# Side-chain swaps in a minibinder against a Paracoccus BLUF protein

The target is a BLUF domain-containing protein from Paracoccus, possibly a single domain of it. Its site combines strands rich in charged residues with neighbouring helices and loops that present hydrophobic side chains.

Target sequence: METAFFLYRSRTELTAKSGQCTDILNEARARNLDLDLTGYLHLEDGRFYQWLEGPAEPLALVRDMILRDPRHRNVEFLWQGDLPERLFDGWRMGFGTSHPGTLFDWVAERGVKVSDLQDFARGLRDFMLNALPTKSI

Starting minibinder, 68 residues: RLVDFLSRRDKRELRREFRRFFSDFGPVDAFVAFLFNGDESFLEELPSIARDFFEIFLSRFLRRIRRR

Folding the sequences together gives this model.
């Protein structure tokens, strides 16, 4: 069975330490448990970046909820589609802000082309995957 | 205007860092026109993500300059 996914960027006034950001993370983790979704959320320079993946119908419902959420604005979907298997399995929602490294530095160091949407989306996915803790045996 | 607050040294540094970070953009002349004349026309042609990162780049640069 294929896994549906999307990746988006939005604008926010929230910071990582704000109570609303904590609420977003807690809500996402509870919802993702119930809906069998996995993903990663990154907050940097007043922008959210989020990858979500899982069963297509629940994912579509969450997509609509994200578009209506007043805690961010200017939602732009960068990539959507299907995968043979999950990329963020085991992560109801990973979360990062600037450690172990920032997205800004990743883009500069890896030569990610911000003027090419497909190249940016792939670079962002790779950044998020690299931000995950190394799984121990 | 942003450029009115930058020294000649700071403008050189900004131009150098722009080339390093945004080497796949259009001609440097458009960035120079923005920097020296406040001409934002090239911003209108940027894809949304590129415009985002240009804003982030400037904001980060200005914060660094103000601290020294």
């Amino acid at each position: 069975m294929e896994t549906a996914f999307f990746l988006y960027r939005s604008r926010t006034e929230l910071t990582a330490k704000s109570g609303q950001c904590t609420d977003i993370l807690n809500e996402a983790r509870a919802r993702n448990l119930d809906l069998d979704l996995t993903g990663y959320l990154h907050l940097e320079d007043g922008r959210f970046y989020q990858w979500l993946e899982g069963p297509a119908e629940p994912l579509a419902l969450v997509r609509d909820m994200i578009l209506r959420d007043p805690r961010h604005r200017n939602v732009e979907f960068l990539w959507q589609g299907d995968l043979p298997e999950r990329l963020f399995d085991g992560w109801r929602m990973g979360f990062g802000t600037s450690h172990p490294g920032t997205l800004f530095d990743w883009v500069a160091e890896r030569g990610v082309k911000v003027s090419d949407l497909q190249d940016f989306a792939r670079g962002l996915r790779d950044f998020m995957l690299n931000a995950l803790p190394t799984k121990s045996i | 205007r942003l450029v009115d607050f930058l020294s000649r040294r700071d403008k050189r540094e900004l131009r150098r860092e722009f080339r390093r970070f945004f080497s796949d953009f259009g001609p440097v002349d458009a960035f120079v026109a923005f920097l020296f004349n406040g001409d934002e026309s090239f911003l209108e042609e940027l894809p949304s993500i590129a415009r985002d990162f240009f804003e982030i780049f400037l904001s980060r640069f200005l914060r660094r300059i103000r601290r020294r």

Every structure and binding outcome described here is computed rather than measured. Each variant alters the running best binder, which at first is the starting design.

1. Binder Asp52, in helix 3, forms salt bridges with target Arg9 and Arg47. What follows from swapping Asp52 to Tyr?

Prediction: The variant is predicted to bind far worse and is dropped. It cannot be placed reliably on the target, so its contacts are unknown. A neutral ring probably cannot replace a carboxylate beside these arginines.

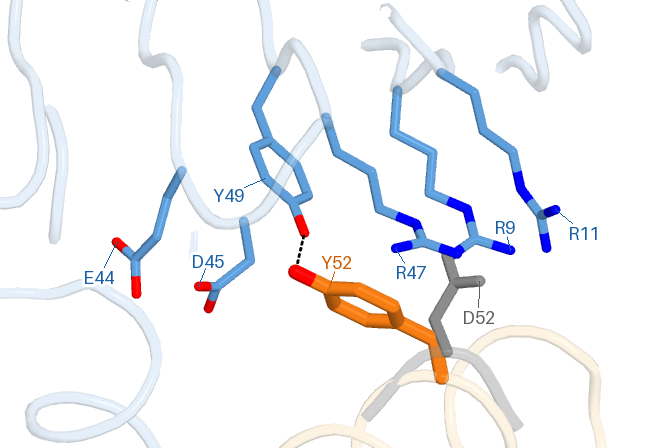
Asp52 to Tyr, with the old side chain in gray, the new one in orange, and target residues including Arg9, Arg11 and Arg47 in blue. The close-ups each come from a single predicted structure, whose polar contacts are dashed; the text goes by what most predictions agree on, which may be fewer bonds.

2. Binder Ile49, also in helix 3, rests against target Arg9, Leu78 and Phe120. How does Ile49 to Leu fare?

Prediction: The score is about level, so isoleucine stays. Leucine keeps target Arg9 and Phe120 and trades Leu78 for Val114, while losses elsewhere include the hydrogen bond from binder Ser48 to target Glu76. This spot seems to tolerate a change of shape.

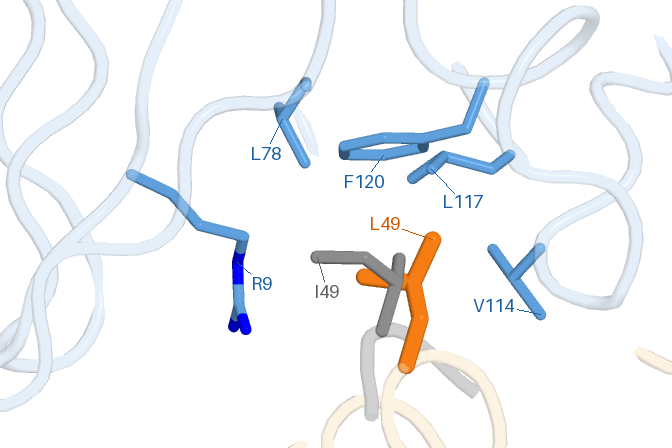
Ile49 to Leu, near target Arg9, Leu78, Val114 and Phe120.

3. Binder Phe53 reaches from helix 3 into a cluster of target Leu103, Phe104, Val107, Val114 and Phe120. What does Phe53 to Ala do?

Prediction: There is a large predicted loss, and phenylalanine is retained. No dependable complex emerges. A methyl group presumably leaves empty most of the hydrophobic space that the ring fills.

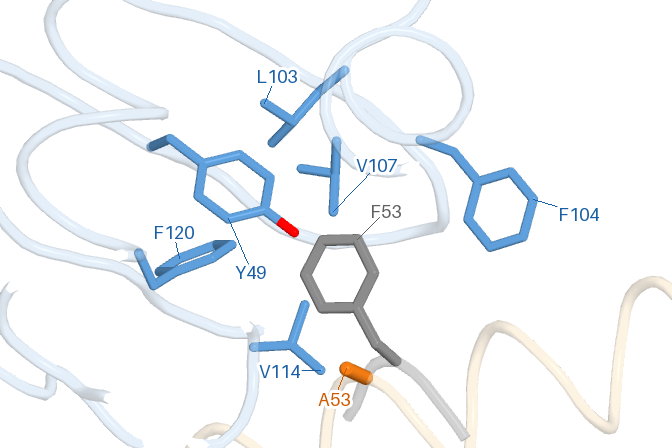
Phe53 to Ala, among target Leu103, Phe104, Val107, Val114 and Phe120.

4. One turn further along, binder Phe57 leans on target Phe104. What is the effect of Phe57 to Leu?

Prediction: The modelled interface improves, and this variant becomes the running best. Leucine still meets target Phe104. Binder Arg63 gains a salt bridge to target Asp45, and binder Asp52 settles against target Arg9, while binder Phe25 and Phe53 lose touch with target Ser115 and Leu103, respectively. The smaller hydrophobic side chain may let the helix sit more comfortably.

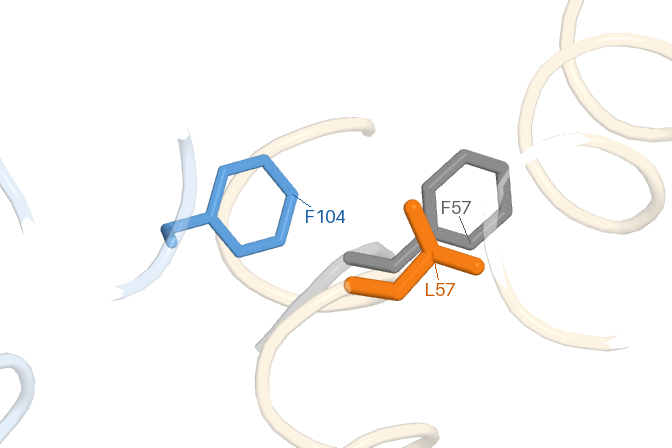
Phe57 to Leu, beside target Phe104.

5. Binder Glu17, in helix 1, has no lasting contact with the target. What happens when Glu17 to Arg reverses its charge?

Prediction: Predicted binding is essentially unchanged, and the swap is not kept. Arginine finds no partner either. Contacts shift elsewhere, with binder Ala50 gaining a backbone hydrogen bond to target Val114 and binder Asp52 losing a salt bridge to target Arg11, but the charge here appears to matter little.

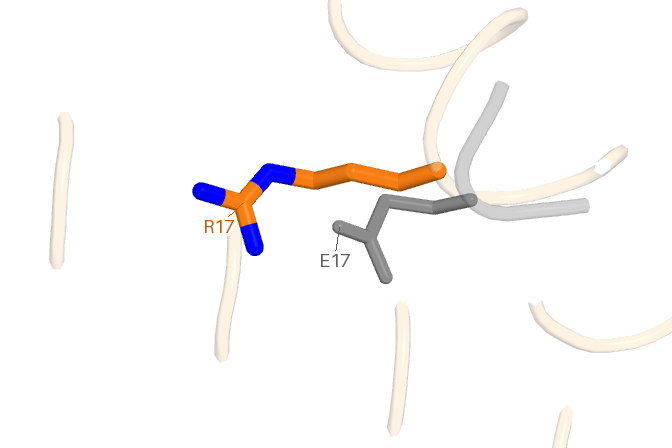
Glu17 to Arg, with no target residue near enough to draw.

6. Binder Arg1 lies in the opening loop, Phe18 in helix 1 and Val28 in helix 2, none in steady contact with the target. What comes of combining Arg1 to Ser, Phe18 to Ile and Val28 to Ala?

Prediction: The variant is superior by the score, and all three swaps carry forward. The new residues also stay off the interface, but binder Ile49 now touches target Val114, and binder Phe53 regains target Leu103. An indirect adjustment of the binder's fold is plausible, though no single swap can be credited.

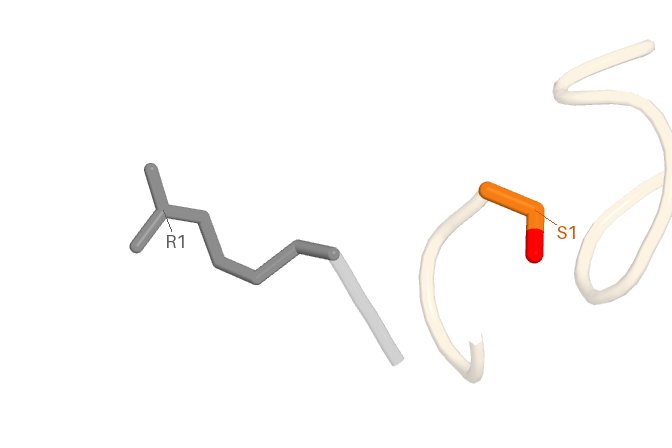
Arg1 to Ser, with the old binder laid onto the new pose and no target residue close enough to show.

7. Binder Phe25, in helix 2, touches the target in the starting design but no longer does so consistently. How does Phe25 to Pro compare with the running best?

Prediction: It is predicted to bind better and becomes the running best. Proline has no regular target partner, and the contacts do not explain the gain. Its restricted backbone might suit the beginning of a helix.

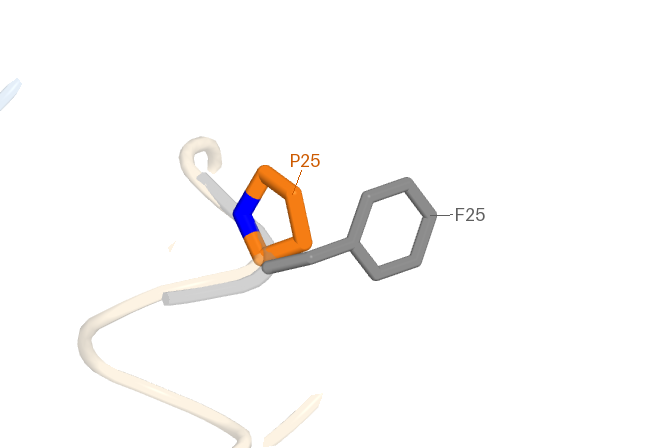
Phe25 to Pro, with no target residue within drawing range.

8. In the binder's loops, Ser23 grazes target Gly111, Val112 and Lys113, while Leu43 has no stable partner. Binder Ile49 now lies against target Leu78, Val114 and Phe120. What do Ser23 to Arg, Leu43 to Phe and Ile49 to Thr do together?

Prediction: The modelled interface holds about even, leaving the running best in place. Arginine touches target Gly111 and hydrogen-bonds to the backbone of target Ala108, while the new phenylalanine remains unengaged. Threonine keeps target Phe120 and hydrogen-bonds to the backbone of target Val114. The added polar contacts may simply offset lost hydrophobic packing.

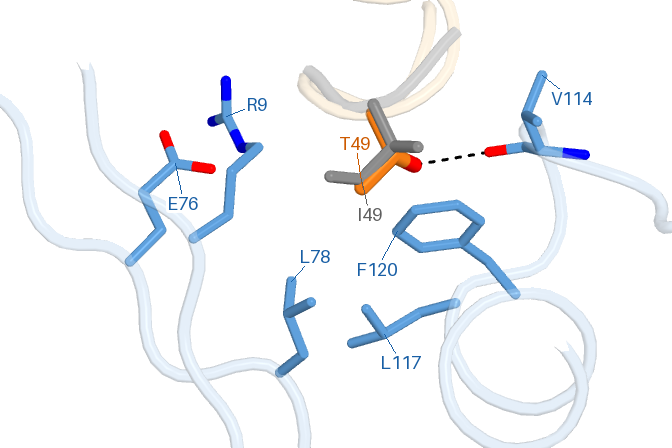
Ile49 to Thr, near target Leu78, Val114, Leu117 and Phe120.

9. In helix 3, binder Ser48 hydrogen-bonds to target Glu76, binder Asp52 pairs with target Arg9, Arg11 and Arg47, and binder Phe53 fills the hydrophobic cluster. What results from Ser48 to Lys, Asp52 to Trp and Phe53 to Val?

Prediction: The combination is far inferior by the score and is discarded. The binder's placement is too uncertain for contacts to be read. Removing an acid and a buried ring together is a likely cause, but this variant cannot divide the blame among its swaps.

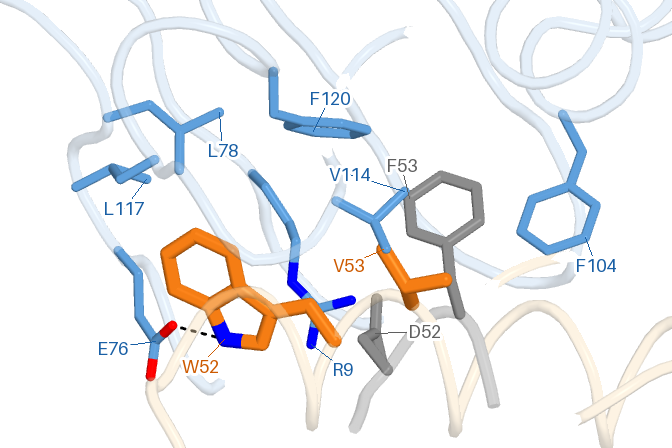
Phe53 to Val and Asp52 to Trp, with target residues including Arg9, Phe104, Val114 and Phe120.

10. Further along helix 3, binder Glu55 pairs with target Arg11 and Arg47, and binder Ile56 contacts target Asp45, Arg47 and Phe104. Binder Arg60 bridges to target Glu44 and Asp45 and lies against Phe104. How do Glu55 to Trp, Ile56 to Leu and Arg60 to Gly fare?

Prediction: The modelled interface deteriorates, so none is kept. Tryptophan and glycine make no lasting target contact, while leucine retains target Asp45 and Phe104. The missing salt bridges probably outweigh gains such as a hydrogen bond from binder Ser48 to target Arg9. Glycine may also loosen the helix, although the effects are not separated.

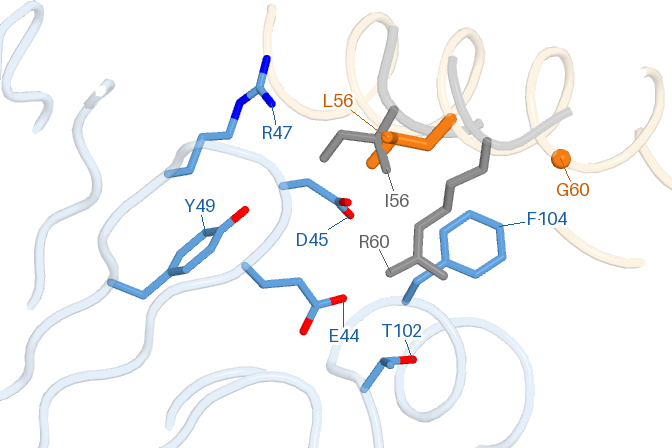
Ile56 to Leu and Arg60 to Gly, near target Glu44, Asp45, Arg47 and Phe104.

11. Binder Asp52 still forms salt bridges with target Arg9, Arg11 and Arg47. What does Asp52 to Trp do alone?

Prediction: It brings a predicted loss, and aspartate stays. Tryptophan lies against target Arg9 without any salt bridge, and binder Ser48 loses its hydrogen bond to target Glu76. Since tyrosine also fares poorly here, the negative charge is probably what suits this patch.

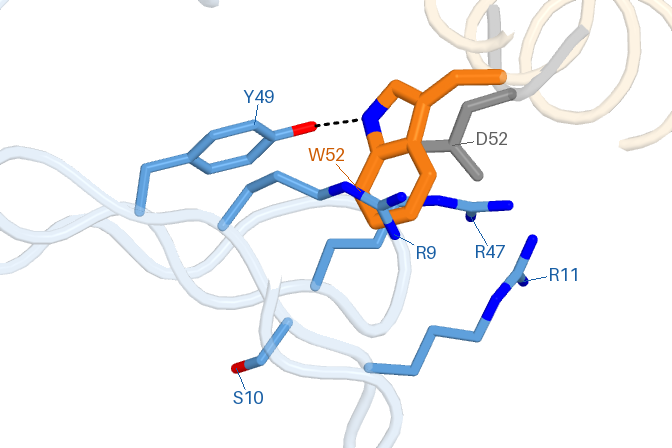
Asp52 to Trp, beside target Arg9, Arg11, Arg47 and Tyr49.

12. Binder Phe53 sits among target Leu103, Phe104, Val107, Val114 and Phe120. What follows from Phe53 to Gln?

Prediction: The variant is predicted to bind worse and is set aside. Glutamine reaches only target Val114 and Phe120. A polar amide seems a poor match for this hydrophobic pocket. Its length may explain why the loss is milder than with alanine, though the two swaps are made in different backgrounds.

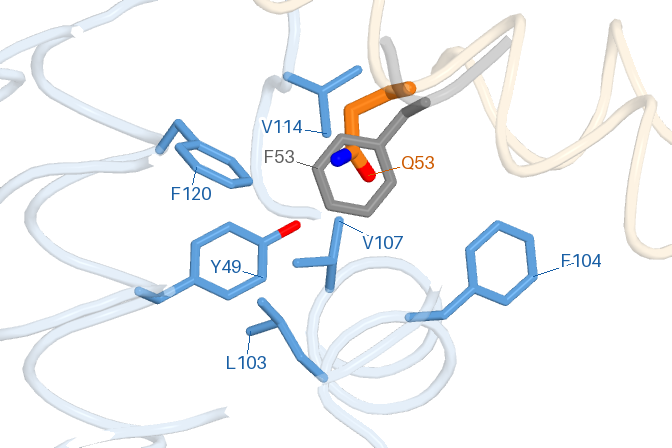
Phe53 to Gln, with target Leu103, Phe104, Val107, Val114 and Phe120.

13. From helix 1, binder Phe21 covers target Phe104, Val107 and Ala108. How does Phe21 to Asn compare?

Prediction: It is inferior by the score, so phenylalanine remains. Asparagine touches only target Phe104. It is probably too short and too polar to cover this nonpolar face of the target helix.

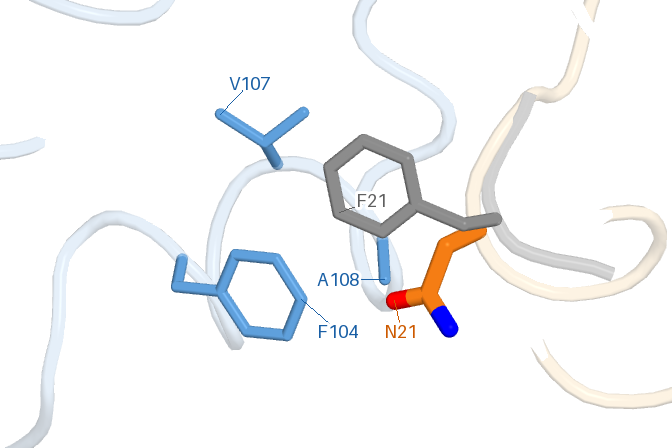
Phe21 to Asn, against target Phe104, Val107 and Ala108.

14. Binder Ile49 contacts target Leu78, Val114 and Phe120. What happens with Ile49 to Thr by itself?

Prediction: There is no appreciable predicted change, and the running best stands. Threonine again touches target Phe120 and hydrogen-bonds to the backbone of target Val114. Binder Ala50 and Asp52 add packing against target Ser115 and Arg9, respectively. These contacts may compensate for the smaller hydrophobic surface.

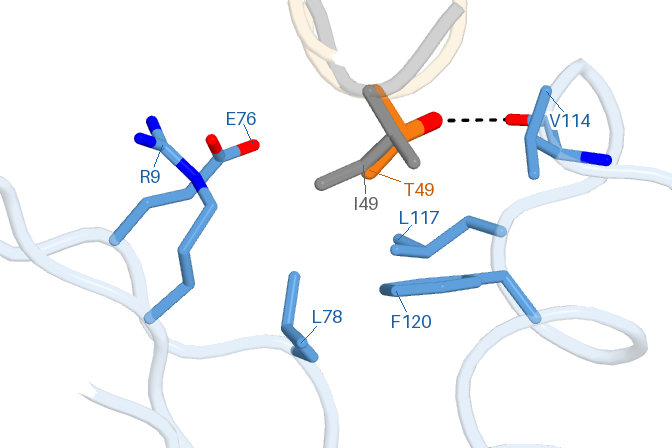
Ile49 to Thr, with target Arg9, Leu78, Val114 and Phe120.

15. Binder Ser23 skims target Gly111, Val112 and Lys113, binder Ile56 meets target Asp45, Arg47 and Phe104, and binder Leu57 also touches that phenylalanine. What comes of Ser23 to His, Ile56 to Glu and Leu57 to Ile?

Prediction: The result is a predicted loss, and the swaps are dropped. Histidine makes a backbone hydrogen bond with target Lys113, and both glutamate and isoleucine touch target Phe104. However, the glutamate sits close to target Asp45, and binder Glu55 loses its salt bridges to target Arg11 and Arg47. Repulsion between the acids is a plausible cause, though it is not tested alone.

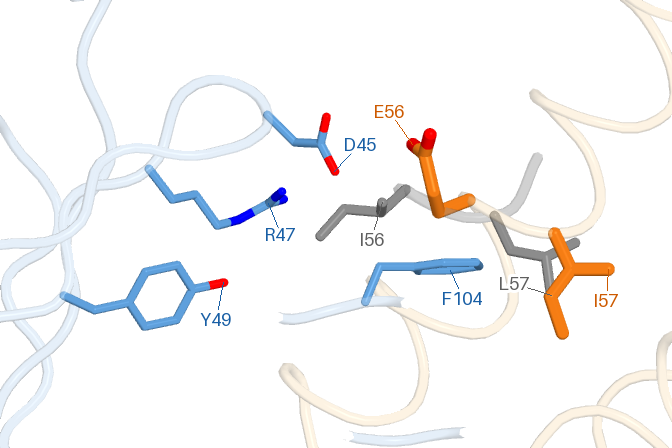
Ile56 to Glu and Leu57 to Ile, near target Asp45, Arg47, Tyr49 and Phe104.

16. Binder Ser23 only brushes the target loop at Gly111, Val112 and Lys113. What is the effect of Ser23 to Ala?

Prediction: The variant is predicted to bind about as well, and serine is retained. Alanine rests against target Gly111. The hydroxyl appears to contribute little at this edge of the site.

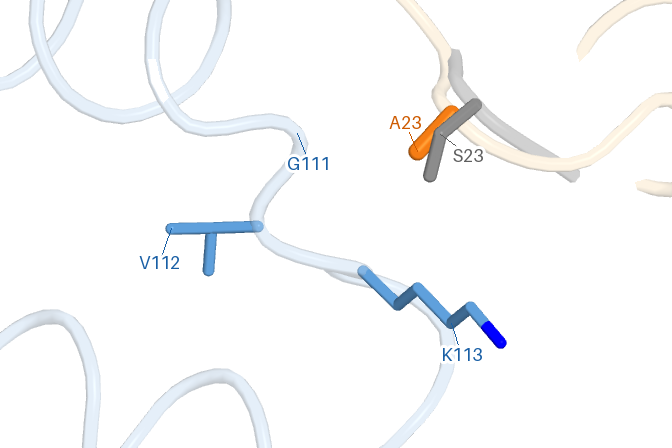
Ser23 to Ala, beside target Gly111, Val112 and Lys113.

The overall best is variant 7, which carries Arg1 to Ser, Phe18 to Ile, Phe25 to Pro, Val28 to Ala and Phe57 to Leu. It is predicted to bind far better than the starting design, and its interface is modelled with confidence.

Final sequence: SLVDFLSRRDKRELRREIRRFFSDPGPADAFVAFLFNGDESFLEELPSIARDFFEILLSRFLRRIRRR

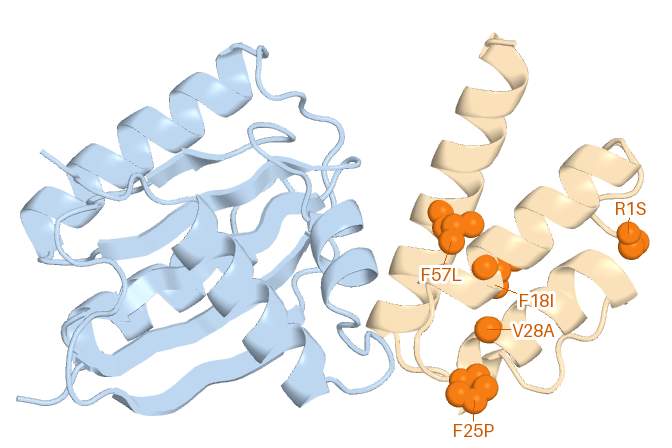
The whole final complex, with the target in pale blue, the binder in pale orange and the side chains that differ from the start as orange spheres.

Against this target, the predictions favor a hydrophobic centre bordered by complementary charges. Large nonpolar side chains suit binder positions 53 and 21: Phe53 fills the pocket that includes target Phe104, Val114 and Phe120, and Phe21 covers the adjoining helix face. Binder Ile56 and Leu57 add packing around target Phe104, with leucine preferred to phenylalanine at 57. On the charged side, binder Asp52 and Glu55 face the target's arginines, while binder Arg60 pairs with target Glu44 and Asp45. The evidence is strongest for the acid at 52, since positions 55, 56 and 60 change only in combinations.

Binder position 49 accepts isoleucine, leucine or threonine, and positions 17 and 23 show some freedom. Swaps without direct target contact can also bring predicted gains. The predictions argue against small or polar residues at 21 and 53 and neutral aromatic rings at 52. More tentatively, they disfavor an acid at 56 and removal of the charges at 55 and 60.